# Designing a nanobody against an ABM domain-containing protein

The target is an ABM domain-containing protein from Xylariomycetidae: MSGNLALTAVITLKAGKEKRFFELFQNCADYTTKNEPFVLIYELSQAGPEQGGKLTDVVVREVYENQAGFEKHMASGPVKAMIEAMGKEDLVESSRIVWQQPPKIGFSSRL

The starting nanobody, numbered sequentially rather than by an antibody scheme, is: QVQLVESGGGSVQAGGSLRLSCAASGTPFDYYTFGWFRQAPGKEREGVAALSAVKDKTYYADSVKGRFTVSLDNAKNTVYLQMNSLKPEDTALYYCAAVLFFVPRPLSADEYDYWGQGTQVTVSA

This is the structural model for those sequences.
Amino acid sequence: MSGNLALTAVITLKAGKEKRFFELFQNCADYTTKNEPFVLIYELSQAGPEQGGKLTDVVVREVYENQAGFEKHMASGPVKAMIEAMGKEDLVESSRIVWQQPPKIGFSSRL
Amino acid sequence: QVQLVESGGGSVQAGGSLRLSCAASGTPFDYYTFGWFRQAPGKEREGVAALSAVKDKTYYADSVKGRFTVSLDNAKNTVYLQMNSLKPEDTALYYCAAVLFFVPRPLSADEYDYWGQGTQVTVSA
């Protein structure tokens, strides 16, 4: 009920569209950093080629204080621009989003 | 999160038409892929039609092509399934489903995160 809203997504980008997607995601991250303290984690990592990953695969991790924070973020100008570009410019082949319960096993960091 | 409520089911004779509605809330509505699925008694749930709002693209099972049309009304946050030339084989519980953004197999139930409770369609001979 209460607690943070968390997701992990694997996104497969169209070949040749990586730079454009990263530009749009960077705009969202910059906006979030400045304006959205209710966004607790907002990061994108590309799959590691030395680990057998494809550079068109990216992993996104996002954590929000609550559902209302997520909704505010999704309504923001940079997110609207990214979603519009994803459709019009055909940036993404597919995505798989996992909405997460609070973690129960293991630990988050030793760093 | 997204909540989905279907309506418009009912009974009709073969050759008739029905329009199902799926009202969505908790959106941005236009970021989602919506799917229509059906399940007859004793059968597996199967994909009927889907619409990607972001790509403005529709998908249909071969069994319904030319007879069913999926559409979107952004102003009403509602997805429709227009079903024409209905056959007794179309009798089933019809579900609306939604998932954020894009999926590789829009007619596969495994791709969808949010589901309505269903509306019954019965087509008599």

All structures and binding outcomes here are computed, not measured.

## Candidate 1: V54->A

The binder's V54, in CDR2, grazes I83, M86 and G87 on a target helix. With alanine, binding is predicted to be far looser than in the baseline, which is the best design so far and here the starting nanobody.

The model cannot place this variant reliably. Alanine lacks two of valine's methyl groups, so it may be too short to reach the greasy helix surface. V54 stays.

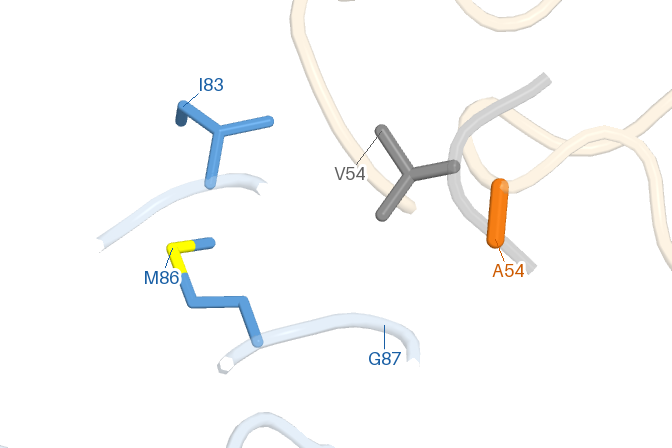
V54->A laid onto the baseline pose near I83, M86 and G87, with the old side chain gray, the new one orange and target residues blue. The close-ups each come from a single predicted structure, whose polar contacts are dashed; the description keeps to bonds found in a majority of the models.

## Candidate 2: Y31->F + F101->L

In CDR1, Y31 hydrogen-bonds to the backbone of target M74 and rests against M74 and I83. In CDR3, F101 touches both of these and target I97. Predicted recognition of the target is poorer in this variant.

No trustworthy pose emerges. Losing the tyrosine hydroxyl, the ring at 101, or both could be responsible. Neither change is kept.

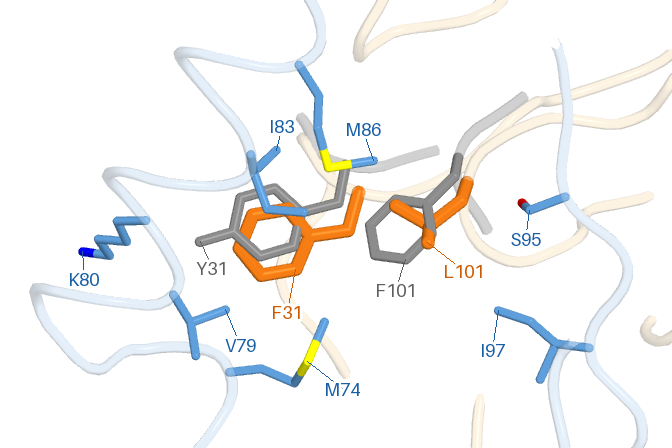
Y31->F + F101->L near target M74, I83 and I97.

## Candidate 3: V54->I + V103->P

V54 lightly touches target I83, M86 and G87, while V103 in CDR3 brushes target S95. The variant looks like a better binder in the model, and becomes the baseline.

I54 now presses against I83 and M86, and P103 only skims the target's S94 and S95. An extra carbon may improve the fit at 54, and proline may stiffen CDR3, but their contributions cannot be separated.

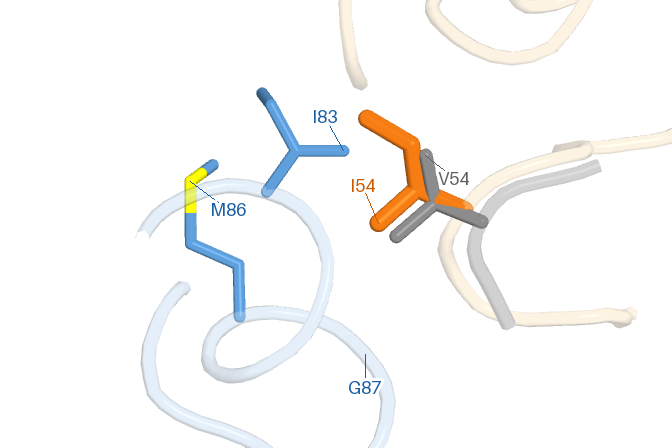
V54->I beside target I83, M86 and G87.

## Candidate 4: F34->Y

The binder's F34, in CDR1, has no lasting contact with the target. With tyrosine here, affinity is expected to increase, and the change is carried forward.

Y34 makes no steady contact either, so the interface does not explain the gain. An effect on the nanobody's own loops is possible.

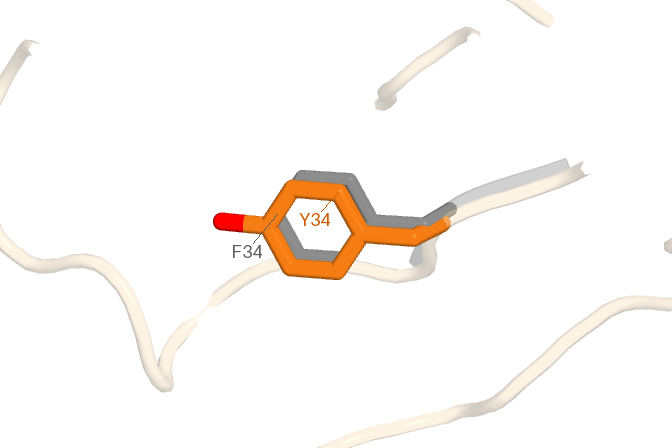
F34->Y, with no target residue close enough to draw.

## Candidate 5: L100->I

In CDR3, L100 lies against I97 and W99 on a target strand. Isoleucine leaves predicted affinity about as it is.

I100 keeps the contact with I97 but not with W99. This suggests that either branching pattern supplies enough nonpolar bulk. The baseline keeps leucine.

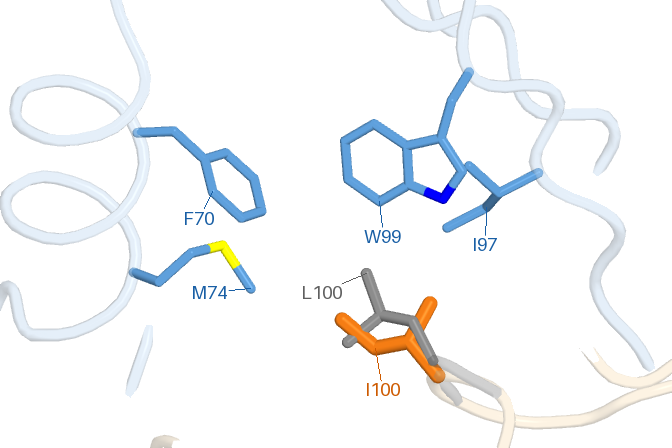
L100->I near target I97 and W99.

## Candidate 6: T27->M

T27, in CDR1, just reaches the target's E71. The methionine variant is predicted to be on par with the baseline.

M27 finds no stable partner, and the faint contact it gives up apparently matters little. T27 remains.

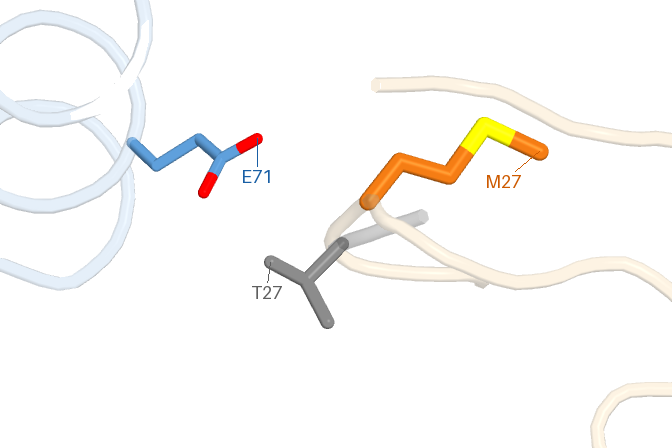
T27->M near target E71.

## Candidate 7: P28->L

In the baseline, the binder's P28 makes only glancing contact with target M74. Modelled recognition improves with leucine, which joins the baseline.

L28 settles against M74, and neighbouring T27 gains a hydrogen bond to target E71. Leucine reaches farther than proline and frees the backbone, plausibly letting CDR1 cover the methionine better.

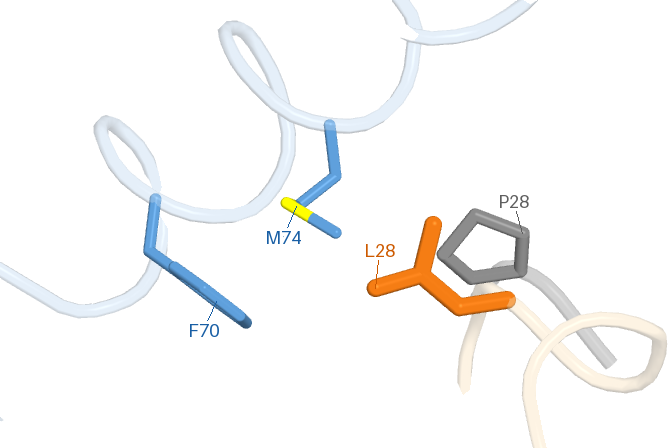
P28->L near target F70 and M74.

## Candidate 8: Y31->L + F102->Y

Y31 bonds to the backbone of target M74 and touches M74 and I83. F102, in CDR3, lies against target M86, V92 and S94, while its backbone forms two hydrogen bonds with S95. In the model, this looks like a much worse binder, and it is dropped.

L31 retains only I83. Y102 keeps the packing and adds target E93, but loses one bond to S95. New contacts from binder Q1 to target Q67 and from binder L28 to target F70 do not compensate. The lost hydrogen bonds may be costly, though either change could be to blame.

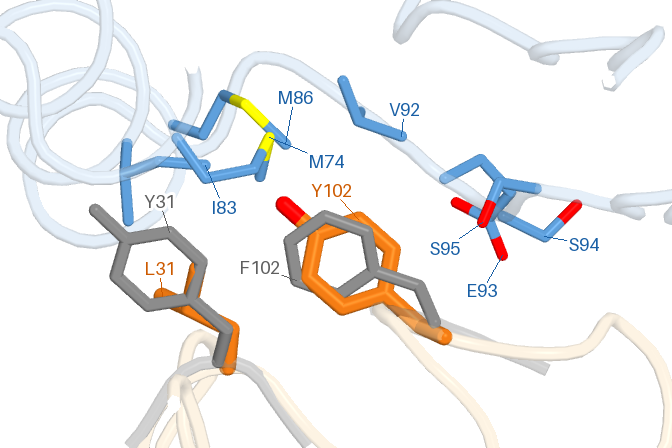
Y31->L + F102->Y near target M74, I83, M86, V92 and S95.

## Candidate 9: D30->S + S52->N

Neither D30 in CDR1 nor S52 in CDR2 steadily touches the target. With this pair, affinity is expected to rise, and both enter the baseline.

The new residues also stay clear of the target, but contacts shift elsewhere. Binder K55 trades hydrogen bonds to the backbone of target V92 and E93 for a salt bridge with D90, although this puts it near the target's positively charged K14. Binder Q1 meets target Q67, and T27 loses its bond to target E71. The benefit is probably indirect and cannot be assigned to one change.

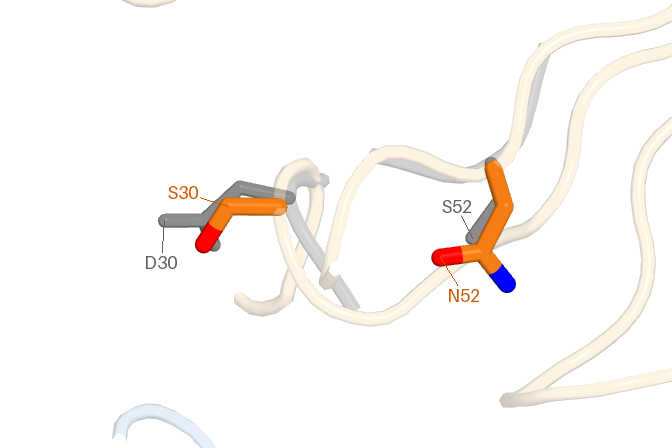
D30->S + S52->N, with no target residue within drawing range.

## Candidate 10: T27->N

The binder's T27 is again only brushing target E71. Asparagine leaves predicted affinity essentially unchanged, and is not adopted.

N27 both touches E71 and hydrogen-bonds to it. A bond at an exposed edge may simply replace one with water, bringing little net gain.

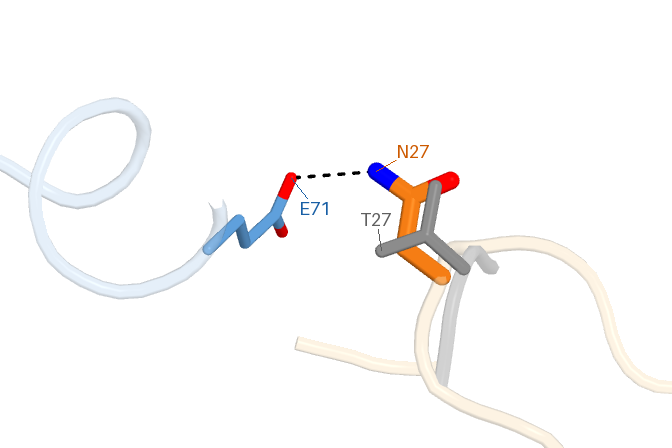
T27->N beside target E71.

## Candidate 11: F102->Q

The binder's F102 covers target M86, V92 and S94, and its backbone bonds to S95. The glutamine variant is predicted to bind more loosely than the baseline.

Q102 preserves both S95 bonds, still touches V92 and adds a bond to its backbone, but loses M86 and S94. A polar amide seems a poor substitute for a broad nonpolar ring here. F102 stays.

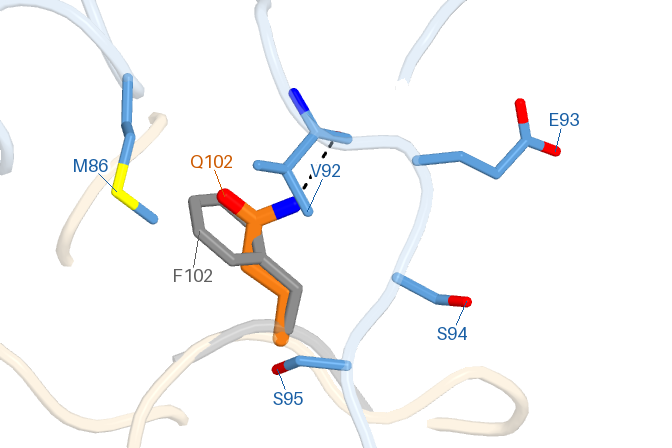
F102->Q near target M86, V92, S94 and S95.

## Candidate 12: Y31->E + I54->R

The binder's Y31 and I54 both touch target I83, and Y31 also packs against M74 and bonds to its backbone. Computed recognition is far poorer in this variant, so the baseline stands.

E31 and R54 still reach I83, but the hold on M74 is gone. Binder K55 also leaves target D90 for the backbone of V92 and E93. Charged groups probably pay to shed water on this nonpolar surface, though neither change is tested alone.

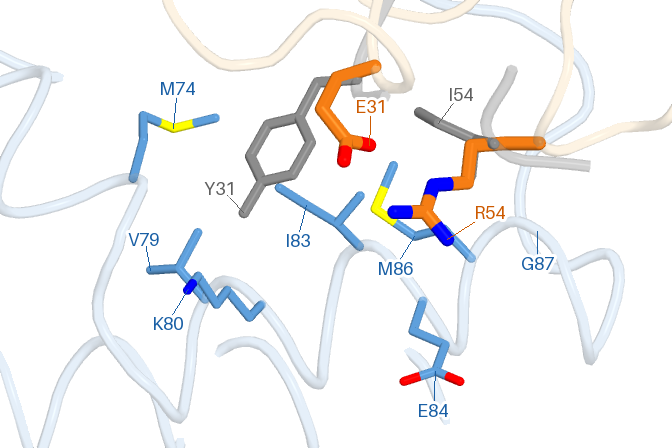
Y31->E + I54->R near target M74, I83 and M86.

## Candidate 13: L100->G

The binder's L100 rests on target I97. With glycine, the design looks like a far worse binder in the model, and leucine is retained.

G100 loses I97 and merely grazes target S95. Since isoleucine is tolerated, the position seems to need hydrophobic bulk more than one exact shape. Glycine may also loosen CDR3.

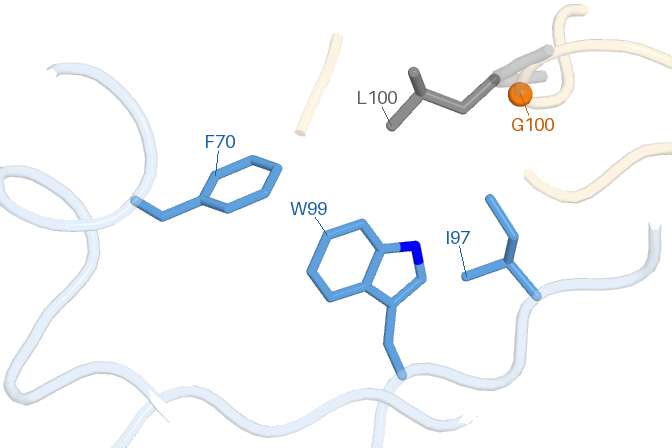
L100->G near target F70, I97 and W99.

## Candidate 14: I54->V + K55->S

The binder's I54 contacts target I83. K55 lies against target G87 and pairs with D90, close to K14. With these changes, affinity is expected to stay put, so neither is kept.

V54 still packs against I83, while S55 only brushes G87. Binder T27 bonds to target E71 again, and binder K57 now approaches target K14. The salt bridge appears dispensable, perhaps because nearby like charge offsets its benefit.

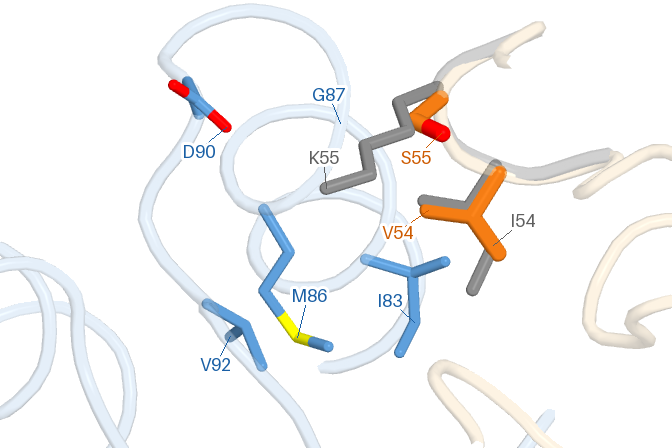
I54->V + K55->S near target I83, G87 and D90.

## Candidate 15: T27->N + Y31->L

Binder T27 skims target E71, while Y31 touches target M74 and I83 and bonds to the M74 backbone. The pair weakens predicted affinity and is set aside.

N27 bonds to E71, and binder K55 gains a bond to the backbone of target V92. L31 touches both M74 and I83 but has no hydroxyl to offer. Because T27->N alone is neutral, the loss points to Y31->L and probably its missing hydrogen bond or ring.

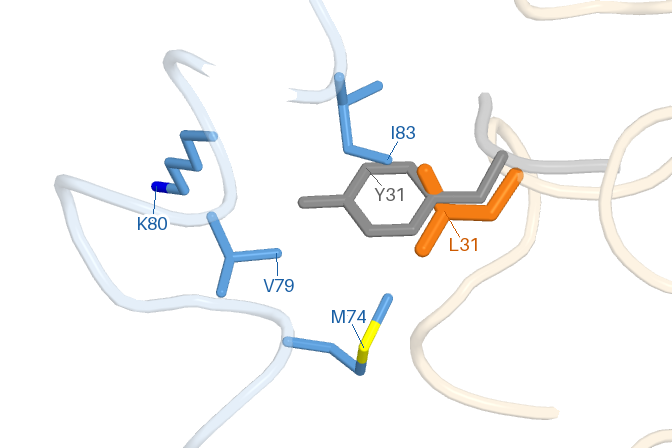
Y31->L near target M74, V79, K80 and I83.

## Candidate 16: L28->I + P103->N

The binder's L28 sits against target M74, and P103 lightly touches target S95. Binding is predicted to be far looser than in the baseline, which is retained.

I28 keeps M74 and adds target A75, while N103 grazes target S94 and S95. Binder F102 loses its backbone-to-backbone bond with S95, and binder P104 leaves S94. A new bond from binder D113 to target W99 does not make up for it. Removing proline may unsettle CDR3 along the strand, but the change at 28 could also contribute.

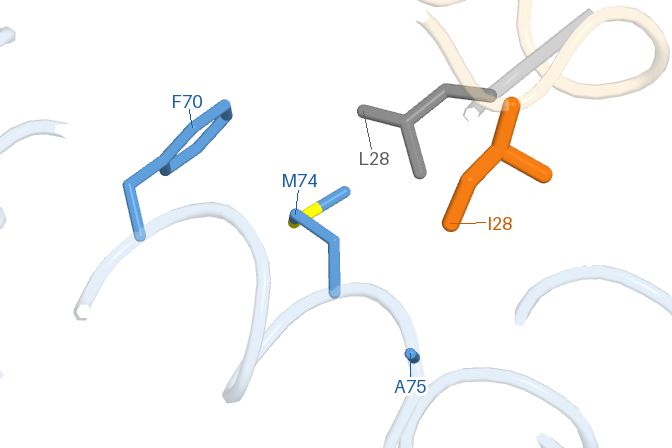
L28->I near target F70, M74 and A75.

## Candidate 17: F101->M

The binder's F101 spans target M74, I83 and I97. Predicted recognition with methionine is about equal to that of the baseline, so phenylalanine stays.

M101 keeps only I97, and binder K55 is no longer close to target K14. The contacts do not explain why so little is lost, but a ring is apparently not essential here.

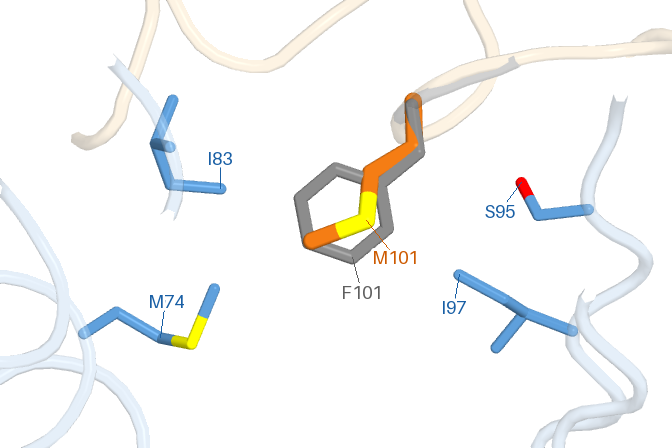
F101->M near target M74, I83 and I97.

## Candidate 18: I54->L + A109->E

The binder's I54 packs against target I83, whereas A109 in CDR3 has no steady target contact. The modelled variant looks like a worse binder and is not carried forward.

L54 still meets I83, and E109 stays off the target. Binder F101 even gains target M86, so the contacts offer no clear explanation. Position 54 may prefer the beta-branching of valine and isoleucine, or the added charge may act indirectly.

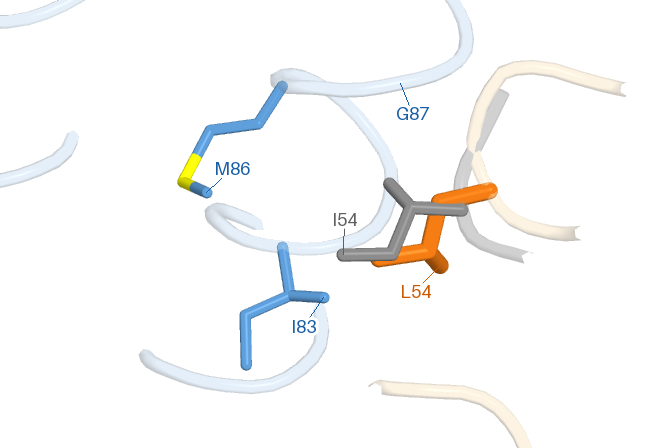
I54->L beside target I83, M86 and G87.

## Candidate 19: F102->G

The binder's F102 sets its ring against target M86, V92 and S94 and its backbone against S95. With glycine, affinity is expected to fall sharply, and F102 is kept.

The model finds no dependable pose. Glycine could still form backbone bonds, so the ring probably provides both packing and the positioning those bonds need.

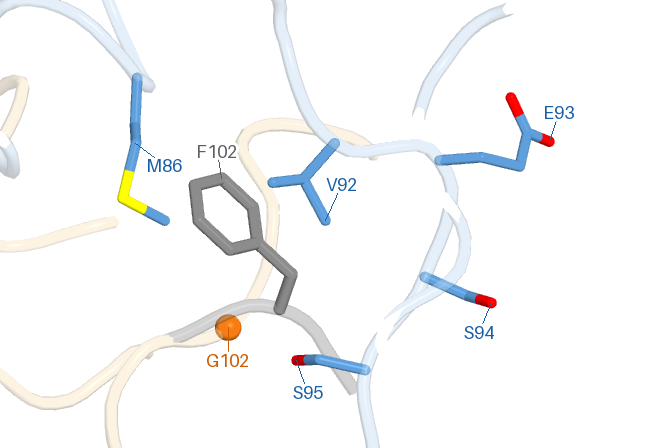
F102->G near target M86, V92, S94 and S95.

## The final design

The best design is candidate 9, which carries P28->L + D30->S + F34->Y + S52->N + V54->I + V103->P. It is predicted to bind far better than the starting nanobody, and its interface is modelled with confidence.

Its sequence is: QVQLVESGGGSVQAGGSLRLSCAASGTLFSYYTYGWFRQAPGKEREGVAALNAIKDKTYYADSVKGRFTVSLDNAKNTVYLQMNSLKPEDTALYYCAAVLFFPPRPLSADEYDYWGQGTQVTVSA

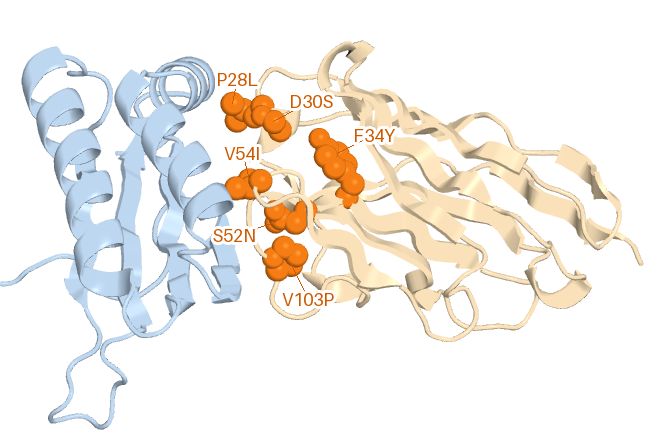
The final complex, with the target pale blue, the binder pale orange and side chains that differ from the start as orange spheres.

## What this target wants

The predictions favor hydrophobic coverage of the target's helical M74, I83 and M86 and the nearby V92 and I97, secured by hydrogen bonds to M74 and S95.

On the helical side, they favor binder leucine at 28 against M74, tyrosine at 31 to pack and bond to the M74 backbone, and isoleucine or valine at 54 against I83. Along the strand, they favor leucine or isoleucine at 100, phenylalanine or methionine at 101, and phenylalanine at 102, whose backbone pairs with S95. Proline at 103 is worth retaining, although it is never tested alone. Binder Y34 and the pair S30 and N52 also help in the model without steadily touching the target.

The predictions argue against stripping side-chain bulk from binder positions 54, 100 or 102, replacing Y31, or putting polar or charged groups on the nonpolar patch. Polar contacts at the rim, with target E71 or D90, appear to add little.